Q: The target is the Fe2OG dioxygenase domain-containing protein from Emiliania huxleyi: MRAQPGDWGDPSSPLRVRCIELHSYSRGGGLLEAAHRDNGSVLTLSVLLSAPGREHAGGEFVTYAEGAPVLHAAQGRGDALLFHSERLHNVCTVTRGVRRALVVELWAQAENGSDRFK

The starting minibinder is: MRRLRRFPYPFEWEVEDGELRIYVEGGERFRLEETEDGWEIVPDADALESPEEYVEAIIEFVEAFRRFLAEAREEYPEEFPDRDPVLVLVRLR

Structure prediction before any mutation:
Amino acid sequence: MRAQPGDWGDPSSPLRVRCIELHSYSRGGGLLEAAHRDNGSVLTLSVLLSAPGREHAGGEFVTYAEGAPVLHAAQGRGDALLFHSERLHNVCTVTRGVRRALVVELWAQAENGSDRFK
Amino acid sequence: MRRLRRFPYPFEWEVEDGELRIYVEGGERFRLEETEDGWEIVPDADALESPEEYVEAIIEFVEAFRRFLAEAREEYPEEFPDRDPVLVLVRLR
């Protein structure tokens, strides 16, 4: 009775790419909008393209559990985090170098793939 | 750590600090390599020069994962809380 599918969507309805973005944050930059995908995306995949330590410092991906921040420092270059798009998240400020990430948002929208929101 | 093996991917999970973590072998499409840090998915496609091909393969994997999650929640409701998983680690190399 308590089992629920969660907000990962109806598995009988296929997901489609909503948008694909390449994010580059130099020193002082970061993702400041934890809710930048509150507009109906279902899943977000964030692939780190730069190597922590060698190519950038800072820039850790952050989610929140019970209001407390959780840093995902184990993500290396080529690693991806897959999470529910409306889950609160953040990226710590980049303190050195350039952090690059490929961000893909997926949604259940049935219409053909025009990006309606940017 | 537990497993559910009726999918093309051997999904495993654990609950740590109140967060459900799911680990996954990518199958033939994405090879899964065991490392000291856990499990990594290695794509069978060429590198990042063709991100559209990577994204399409990842979408197929994500759809299989969504079906796993829906079935796991129905079969193991006490082990799968009503919140979504916070981490799925996929290594693209």
């Amino acid at each position: 009775m308590r089992a629920q599918p969660g907000d990962w969507g109806d598995p009988s309805s296929p997901l489609r790419v909503r948008c694909i973005e390449l994010h580059s944050y130099s020193r002082g930059g970061g993702l400041l909008e934890a809710a930048h995908r509150d507009n109906g995306s279902v899943l977000t995949l964030s692939v780190l393209l730069s190597a922590p330590g060698r190519e950038h410092a800072g820039g850790e991906f952050v989610t929140y559990a019970e209001g407390a921040p959780v840093l995902h420092a184990a993500q290396g270059r080529g690693d991806a985090l897959l999470f529910h798009s409306e889950r609160l998240h953040n990226v710590c400020t980049v303190t050195r170098g350039v952090r690059r990430a490929l961000v893909v948002e997926l949604w259940a929208q049935a219409e053909n793939g025009s990006d309606r929101f940017k | 750590m537990r497993r559910l093996r009726r999918f093309p991917y051997p999904f495993e999970w654990e609950v740590e600090d109140g967060e459900l973590r799911i680990y996954v072998e990518g199958g033939e499409r994405f090879r899964l390599e065991e490392t000291e840090d856990g499990w990594e998915i290695v794509p069978d496609a060429d590198a990042l020069e063709s991100p559209e091909e990577y994204v399409e393969a990842i979408i197929e994997f994500v759809e299989a994962f969504r079906r796993f999650l829906a079935e796991a929640r129905e079969e193991y409701p006490e082990e799968f809380p009503d919140r979504d998983p916070v981490l799925v680690l996929v290594r693209l190399r």

A: Every structure and binding change here is a computational prediction, not an observation.

Q: The first design is E19F+P77S+D84E. The starting binder has no reliable placement, so these residues have no known partners. Would ordering it give me a better predicted binder?

A: No, a worse one. Its placement is also uncertain, so contacts cannot explain why. The start remains the reference.

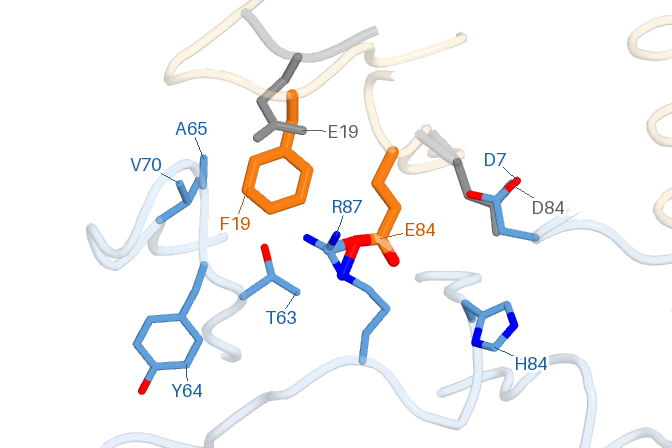
Binder mutations D84E and E19F with target D7, H84 and R87; close-ups show old side chains in gray, new ones in orange and target residues in blue. Each close-up shows one of several predicted models, with close polar atoms joined by dashes; only those that persist from model to model count as bonds in the text.

Q: F65L+R66M+L87W changes the binder's helix and fifth strand, again without known contacts. Is predicted binding stronger or weaker?

A: Weaker. The model still cannot settle where the binder sits.

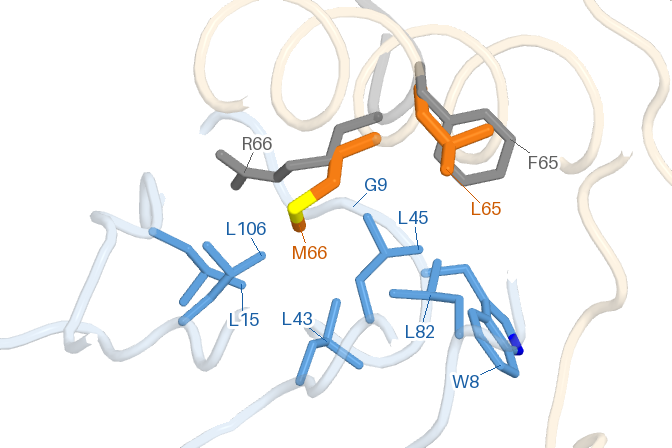
R66M and F65L with target W8, L15 and L82, the old binder laid onto the new pose.

Q: R66F+L89I+V90S alters the same two unplaced elements. Does computed binding rise?

A: No, it falls. No dependable interface appears to suggest a cause.

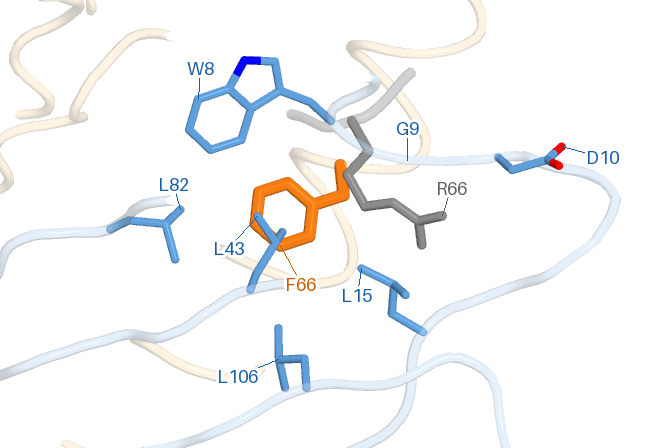
R66F with target W8, D10 and L15.

Q: L69K+A70Q+R91L also replaces residues without established partners. Does it give better predicted affinity than the reference?

A: No, poorer affinity, and the docking stays unresolved.

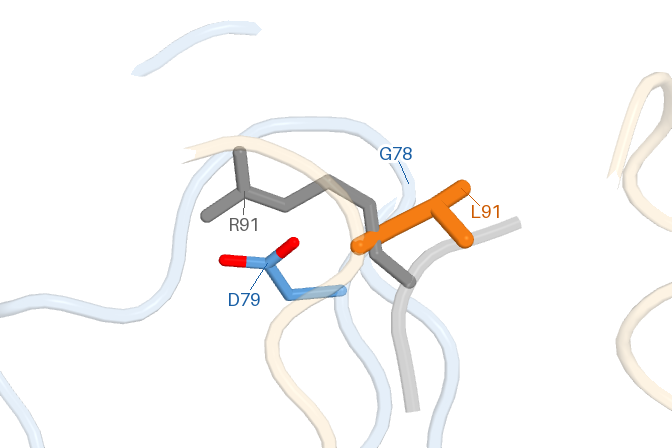
R91L with target G78 and D79.

Q: I59L+R66Y changes two helix residues whose contacts are unknown. Is modelled binding impaired?

A: Yes, impaired. Methionine, phenylalanine and tyrosine at binder position 66 have now all appeared in losing designs, though never alone or in a trustworthy complex.

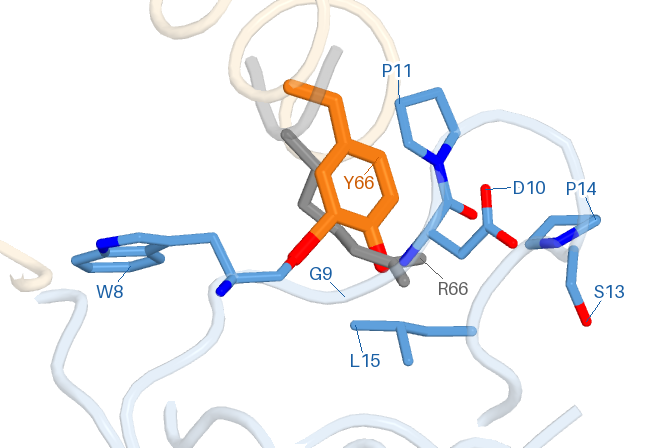
R66Y with target W8, D10, P11 and L15.

Q: V55Q+D84E changes a helix residue and a loop residue, neither with a known partner. Is it predicted to help, hurt or be neutral?

A: Neutral. Binder Q55 rests against target V17, and binder E84 grazes target R87, but these contacts bring no clear gain. The start is still the reference.

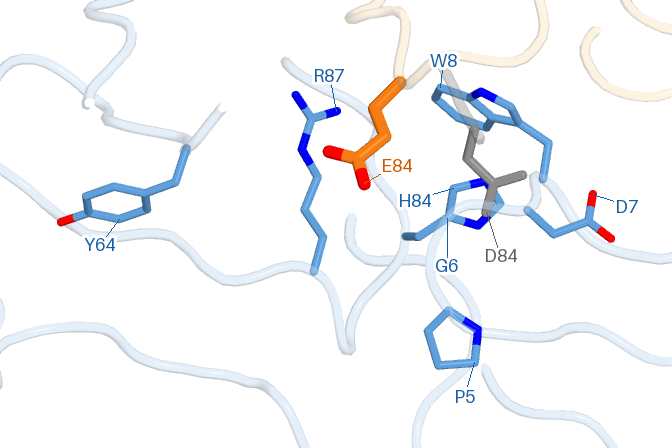
D84E with target D7, W8 and R87.

Q: R2E+P43F+A70R changes a loop, a strand and the helix of that unplaced binder. Should I expect a better binder if I order it?

A: Yes, a better one is predicted, and it becomes the reference. Binder R70 forms a salt bridge with target D10 and lies against P11, while binder E2 and F43 make no lasting contact. Arginine suits that acidic loop, but replacing a strand proline could also steady the binder's fold, so the credit cannot be assigned.

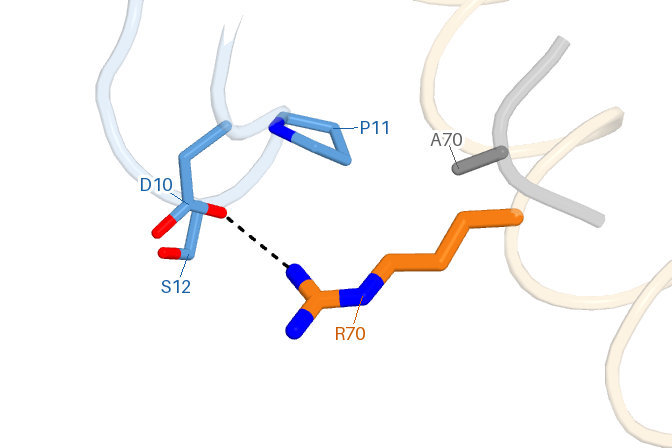
A70R with target D10, P11 and S12.

Q: Consider W13F+R70A+V88I. Binder W13 is off the interface, and R70 holds target D10 and P11. Binder V88 nestles against target W8 and L82, sharing a backbone hydrogen bond with L82. Stronger or weaker in the prediction?

A: Neither; about equal, so the reference stays. Binder I88 keeps valine's contacts and F13 makes none. A70 only brushes target P11, and binder V62 leaves target W8. The salt bridge therefore seems dispensable here, which cautions against crediting it with the previous gain.

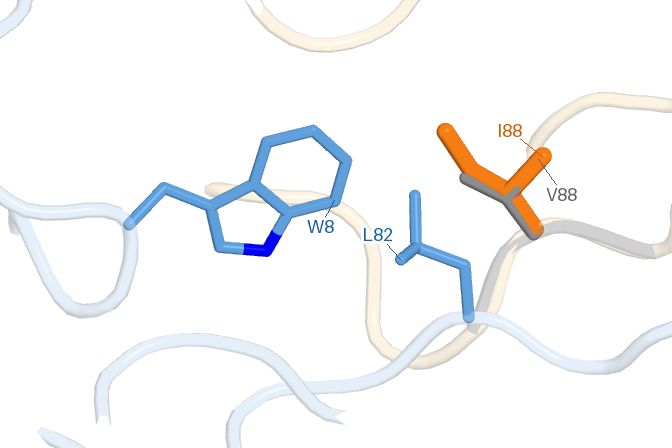
V88I with target W8 and L82.

Q: In R66K+V88L, the binder's original arginine hydrogen-bonds to the backbone of target W8 and D10 and lies against W8, P11 and L15. The valine meets target W8 and L82. Does predicted binding rise?

A: No, it falls sharply, and the binder's placement becomes unreliable. Lysine keeps the charge but lacks arginine's flat group of hydrogen-bond donors, while leucine favors strands less than valine does. Either could be responsible.

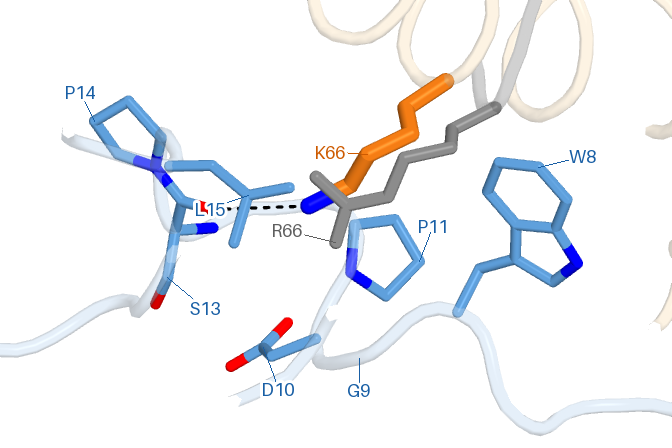
R66K with target W8, D10, P11 and L15.

Q: L4F+P51L+E75R replaces binder residues that make no consistent target contact. Is the computed affinity better than the reference's?

A: Yes, better, and this is the new reference. Binder L51 reaches from the helix to target L49 and L102, and binder F65 now meets target W8. F4 and R75 stay off the interface. Covering a hydrophobic patch with leucine is a plausible reason, though that mutation is not isolated.

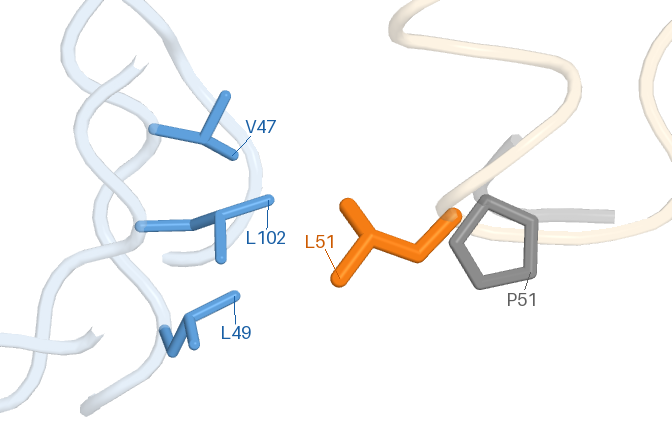
P51L with target V47, L49 and L102.

Q: In W13F+I22V+V86E, binder W13 and I22 are strand residues away from the target, and loop residue V86 leans on target R87. Is predicted binding impaired?

A: Yes, impaired. Binder E86 adds a salt bridge to target R87, while F13 and V22 touch nothing on the target. Those contacts do not explain the loss; the two smaller side chains may support the binder's fold less well.

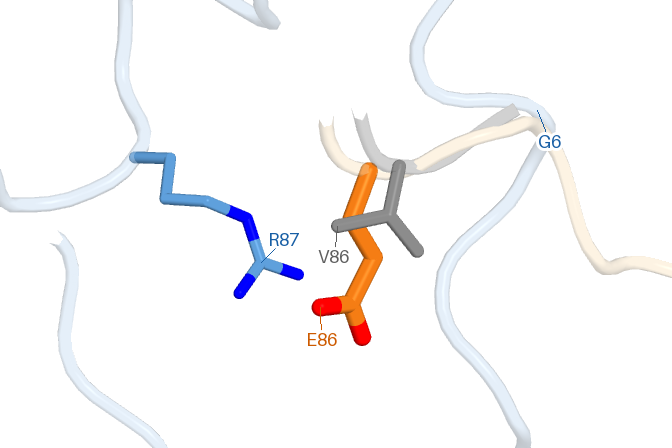
V86E with target G6 and R87.

Q: Y54W+E63D changes the helix. Binder Y54 touches target V47 and hydrogen-bonds to the G78 backbone. Binder E63 touches target L15 and hydrogen-bonds to its backbone. How does the model rate it: helps, hurts or neutral?

A: It hurts badly. Binder W54 covers target L45, V47 and A80, but D63 only skims P14 and L15, and both hydrogen bonds are gone. Binder L51 also loses target L49, and binder R70 loses its salt bridge. Tryptophan lacks the hydroxyl and aspartate has less reach, so the helix probably sits less well.

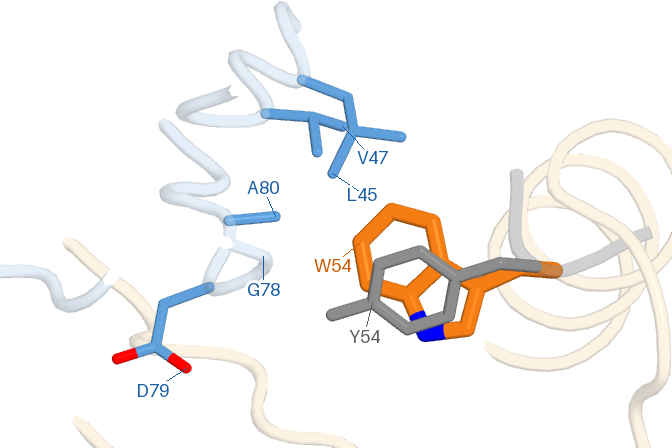
Y54W with target L45, V47, G78 and A80.

Q: L51F+V88I enlarges two binder residues: L51, against target L49 and L102, and V88, against target W8 and L82. Would I be ordering a better predicted binder?

A: No, a much worse one. Binder F51 trades target L49 for V47. Binder I88 keeps target W8 and the backbone bond but loses its packing with L82, and binder V86 picks up target T63. Since isoleucine was tolerated earlier, suspicion falls on the bulky phenylalanine or the combination.

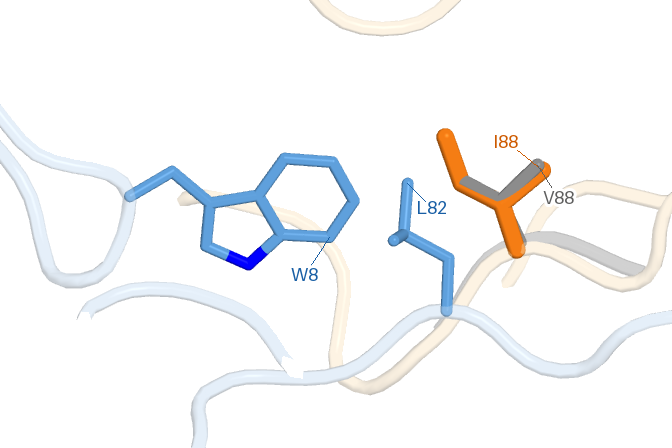
V88I with target W8 and L82.

Q: In E28L+V86E, binder strand residue E28 has no target partner, and V86 leans on target R87. Stronger or weaker, as modelled?

A: Stronger, and it becomes the reference. Binder E86 makes a salt bridge and a backbone hydrogen bond with target R87, while L28 stays off the interface. Binder I58, F61 and V90 gain contact with target L82, although packing with target V47, L15 and W8 is lost from binder Y54, E63 and P85, respectively. V86E also appeared in a losing design, so its value may depend on context, or E28L may help indirectly.

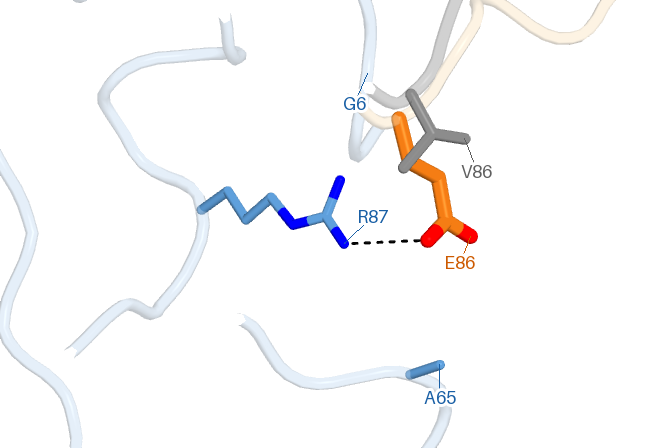
V86E with target G6, A65 and R87.

Q: G27E+W39Y changes two binder strand residues that do not engage the target. Does computed binding rise?

A: Yes, it rises, giving a new reference. Neither new residue reaches the target. Binder P85 regains target W8, and binder D84 stops packing against target D7. These shifts explain little, but replacing a flexible glycine may firm up the strand.

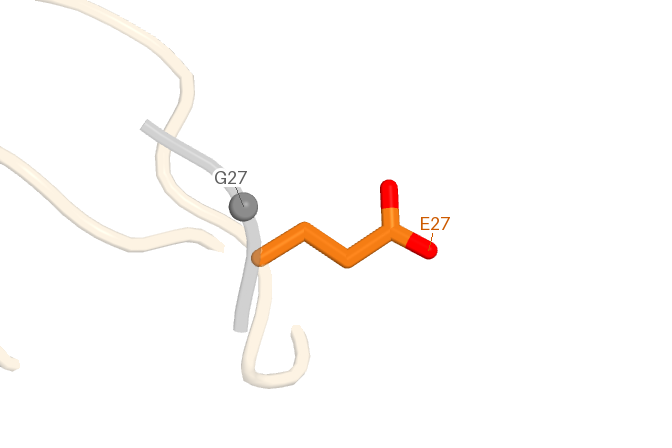
G27E, with no target residue close enough to be drawn.

Q: For E2R+F4L+V90R, binder E2 grazes target R16 and F4 has no partner. Binder V90 lies against target A80, and their backbones hydrogen-bond. Does predicted affinity beat the reference?

A: No, it is far poorer, and the model can no longer place the binder with confidence. A long, charged arginine at binder position 90 may disrupt the strand pairing, but undoing two earlier mutations could matter too.

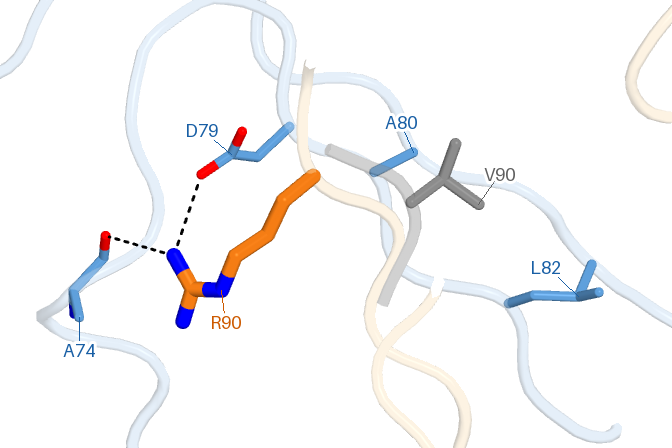
V90R with target D79, A80 and L82.

Q: R66E+E86K reverses two charges. Binder R66 hydrogen-bonds to the backbone of target W8, D10 and S13 and touches W8, P11 and L15. Binder E86 pairs with target R87. Is modelled binding impaired?

A: Yes, severely. Binder E66 merely touches target W8 and G9, and binder K86 puts positive charge near target R87. The binder shifts, gaining some hydrophobic contacts but losing the hydrogen bonds from its Y54 and E63. Glutamate cannot donate hydrogen bonds to backbone carbonyls, and like charges repel, so both mutations probably contribute.

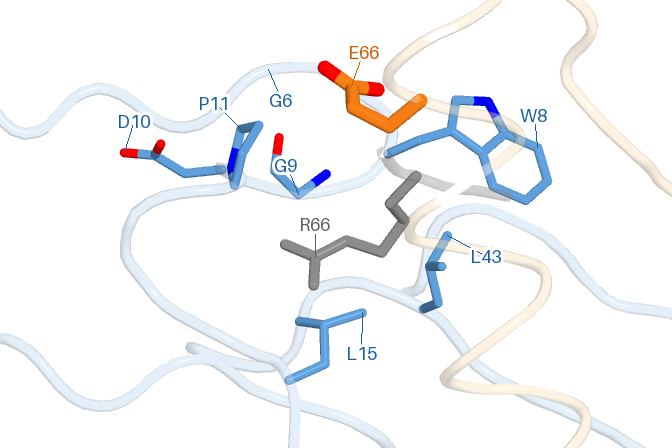
R66E with target W8, G9, D10 and L15.

Q: Take L51F+F65L+R66N. Binder L51 meets target L49 and L102, F65 meets target W8, and R66 grips the target loop from W8 to L15. Is the predicted effect helpful, harmful or neutral?

A: Harmful. Binder F51 touches target V47, L102 and V104, and L65 keeps target W8. Binder N66 touches and hydrogen-bonds only to target W8. The binder shifts, again losing the bonds from its Y54 and E63. Asparagine seems too short to span the loop, though the other mutations may share the blame.

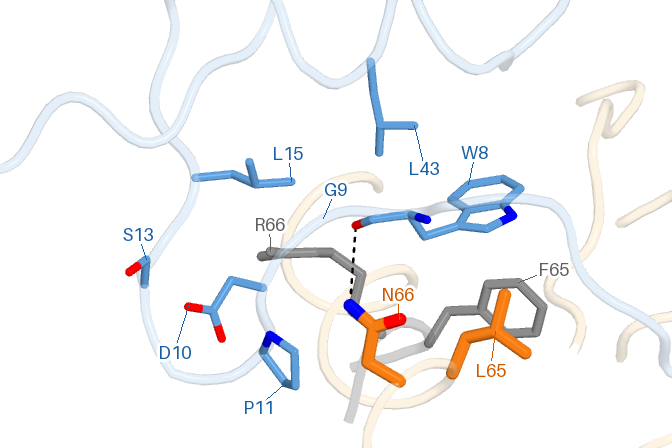
R66N and F65L with target W8, D10, S13 and L15.

Q: F65V+V88A shrinks two binder residues that touch target W8; V88 also pairs with target L82. Would ordering it get me a better predicted binder?

A: No, a far worse one, with no dependable placement. The smaller side chains probably leave target W8 and L82 poorly covered.

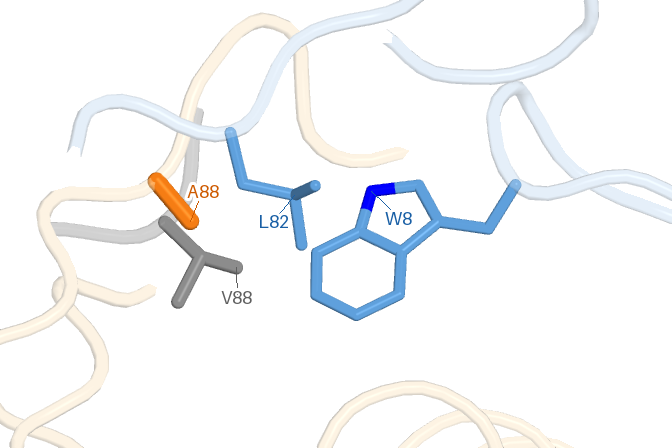
V88A with target W8 and L82.

Q: Which design is best overall?

A: The one reached with G27E+W39Y, which also carries R2E+P43F+A70R, L4F+P51L+E75R and E28L+V86E. It has a confident modelled interface and is predicted to bind far better than the start: MERFRRFPYPFEWEVEDGELRIYVEGELRFRLEETEDGYEIVFDADALESLEEYVEAIIEFVEAFRRFLREARERYPEEFPDRDPELVLVRLR

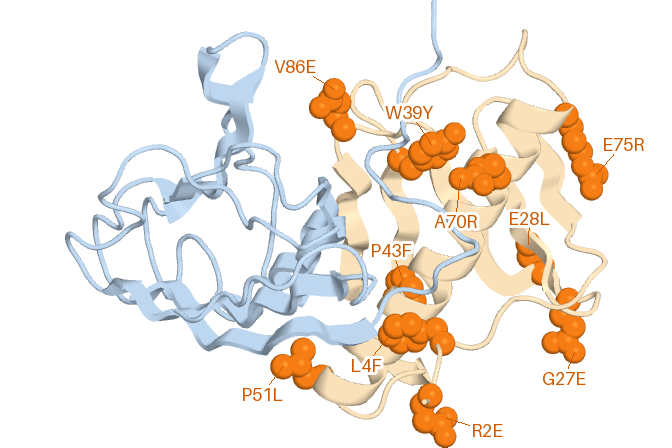
The final complex, with the target pale blue, the binder pale orange and side chains that differ from the start as orange spheres.

Q: What does this target want from a binder?

A: The predictions favor a helix and a strand that together cover the target's hydrophobic sheet and its W8 loop. Binder F65, L69, P85 and V88 surround target W8, while binder I58, F61, V62 and V88 cover target L82. Binder L51 meets target L49 and L102, and binder I59 meets target L106. Binder V88 and V90 pair backbones with target L82 and A80, a role suited to compact, beta-branched side chains.

The favored polar anchors are binder R66 and D84 on the W8 loop's backbone, Y54 on target G78 and E63 on target L15. Binder E86 and R91 complement the charges of target R87 and D79, while the bridge from binder R70 to target D10 looks optional.

The predictions argue against replacing binder R66, shrinking F65 and V88 together, or changing Y54 and E63 together. They also disfavor phenylalanine at binder position 51, leucine at 88 and positive charge at 86 or 90. Every design combines mutations, so these preferences are inferences, and residues away from the interface appear to matter too.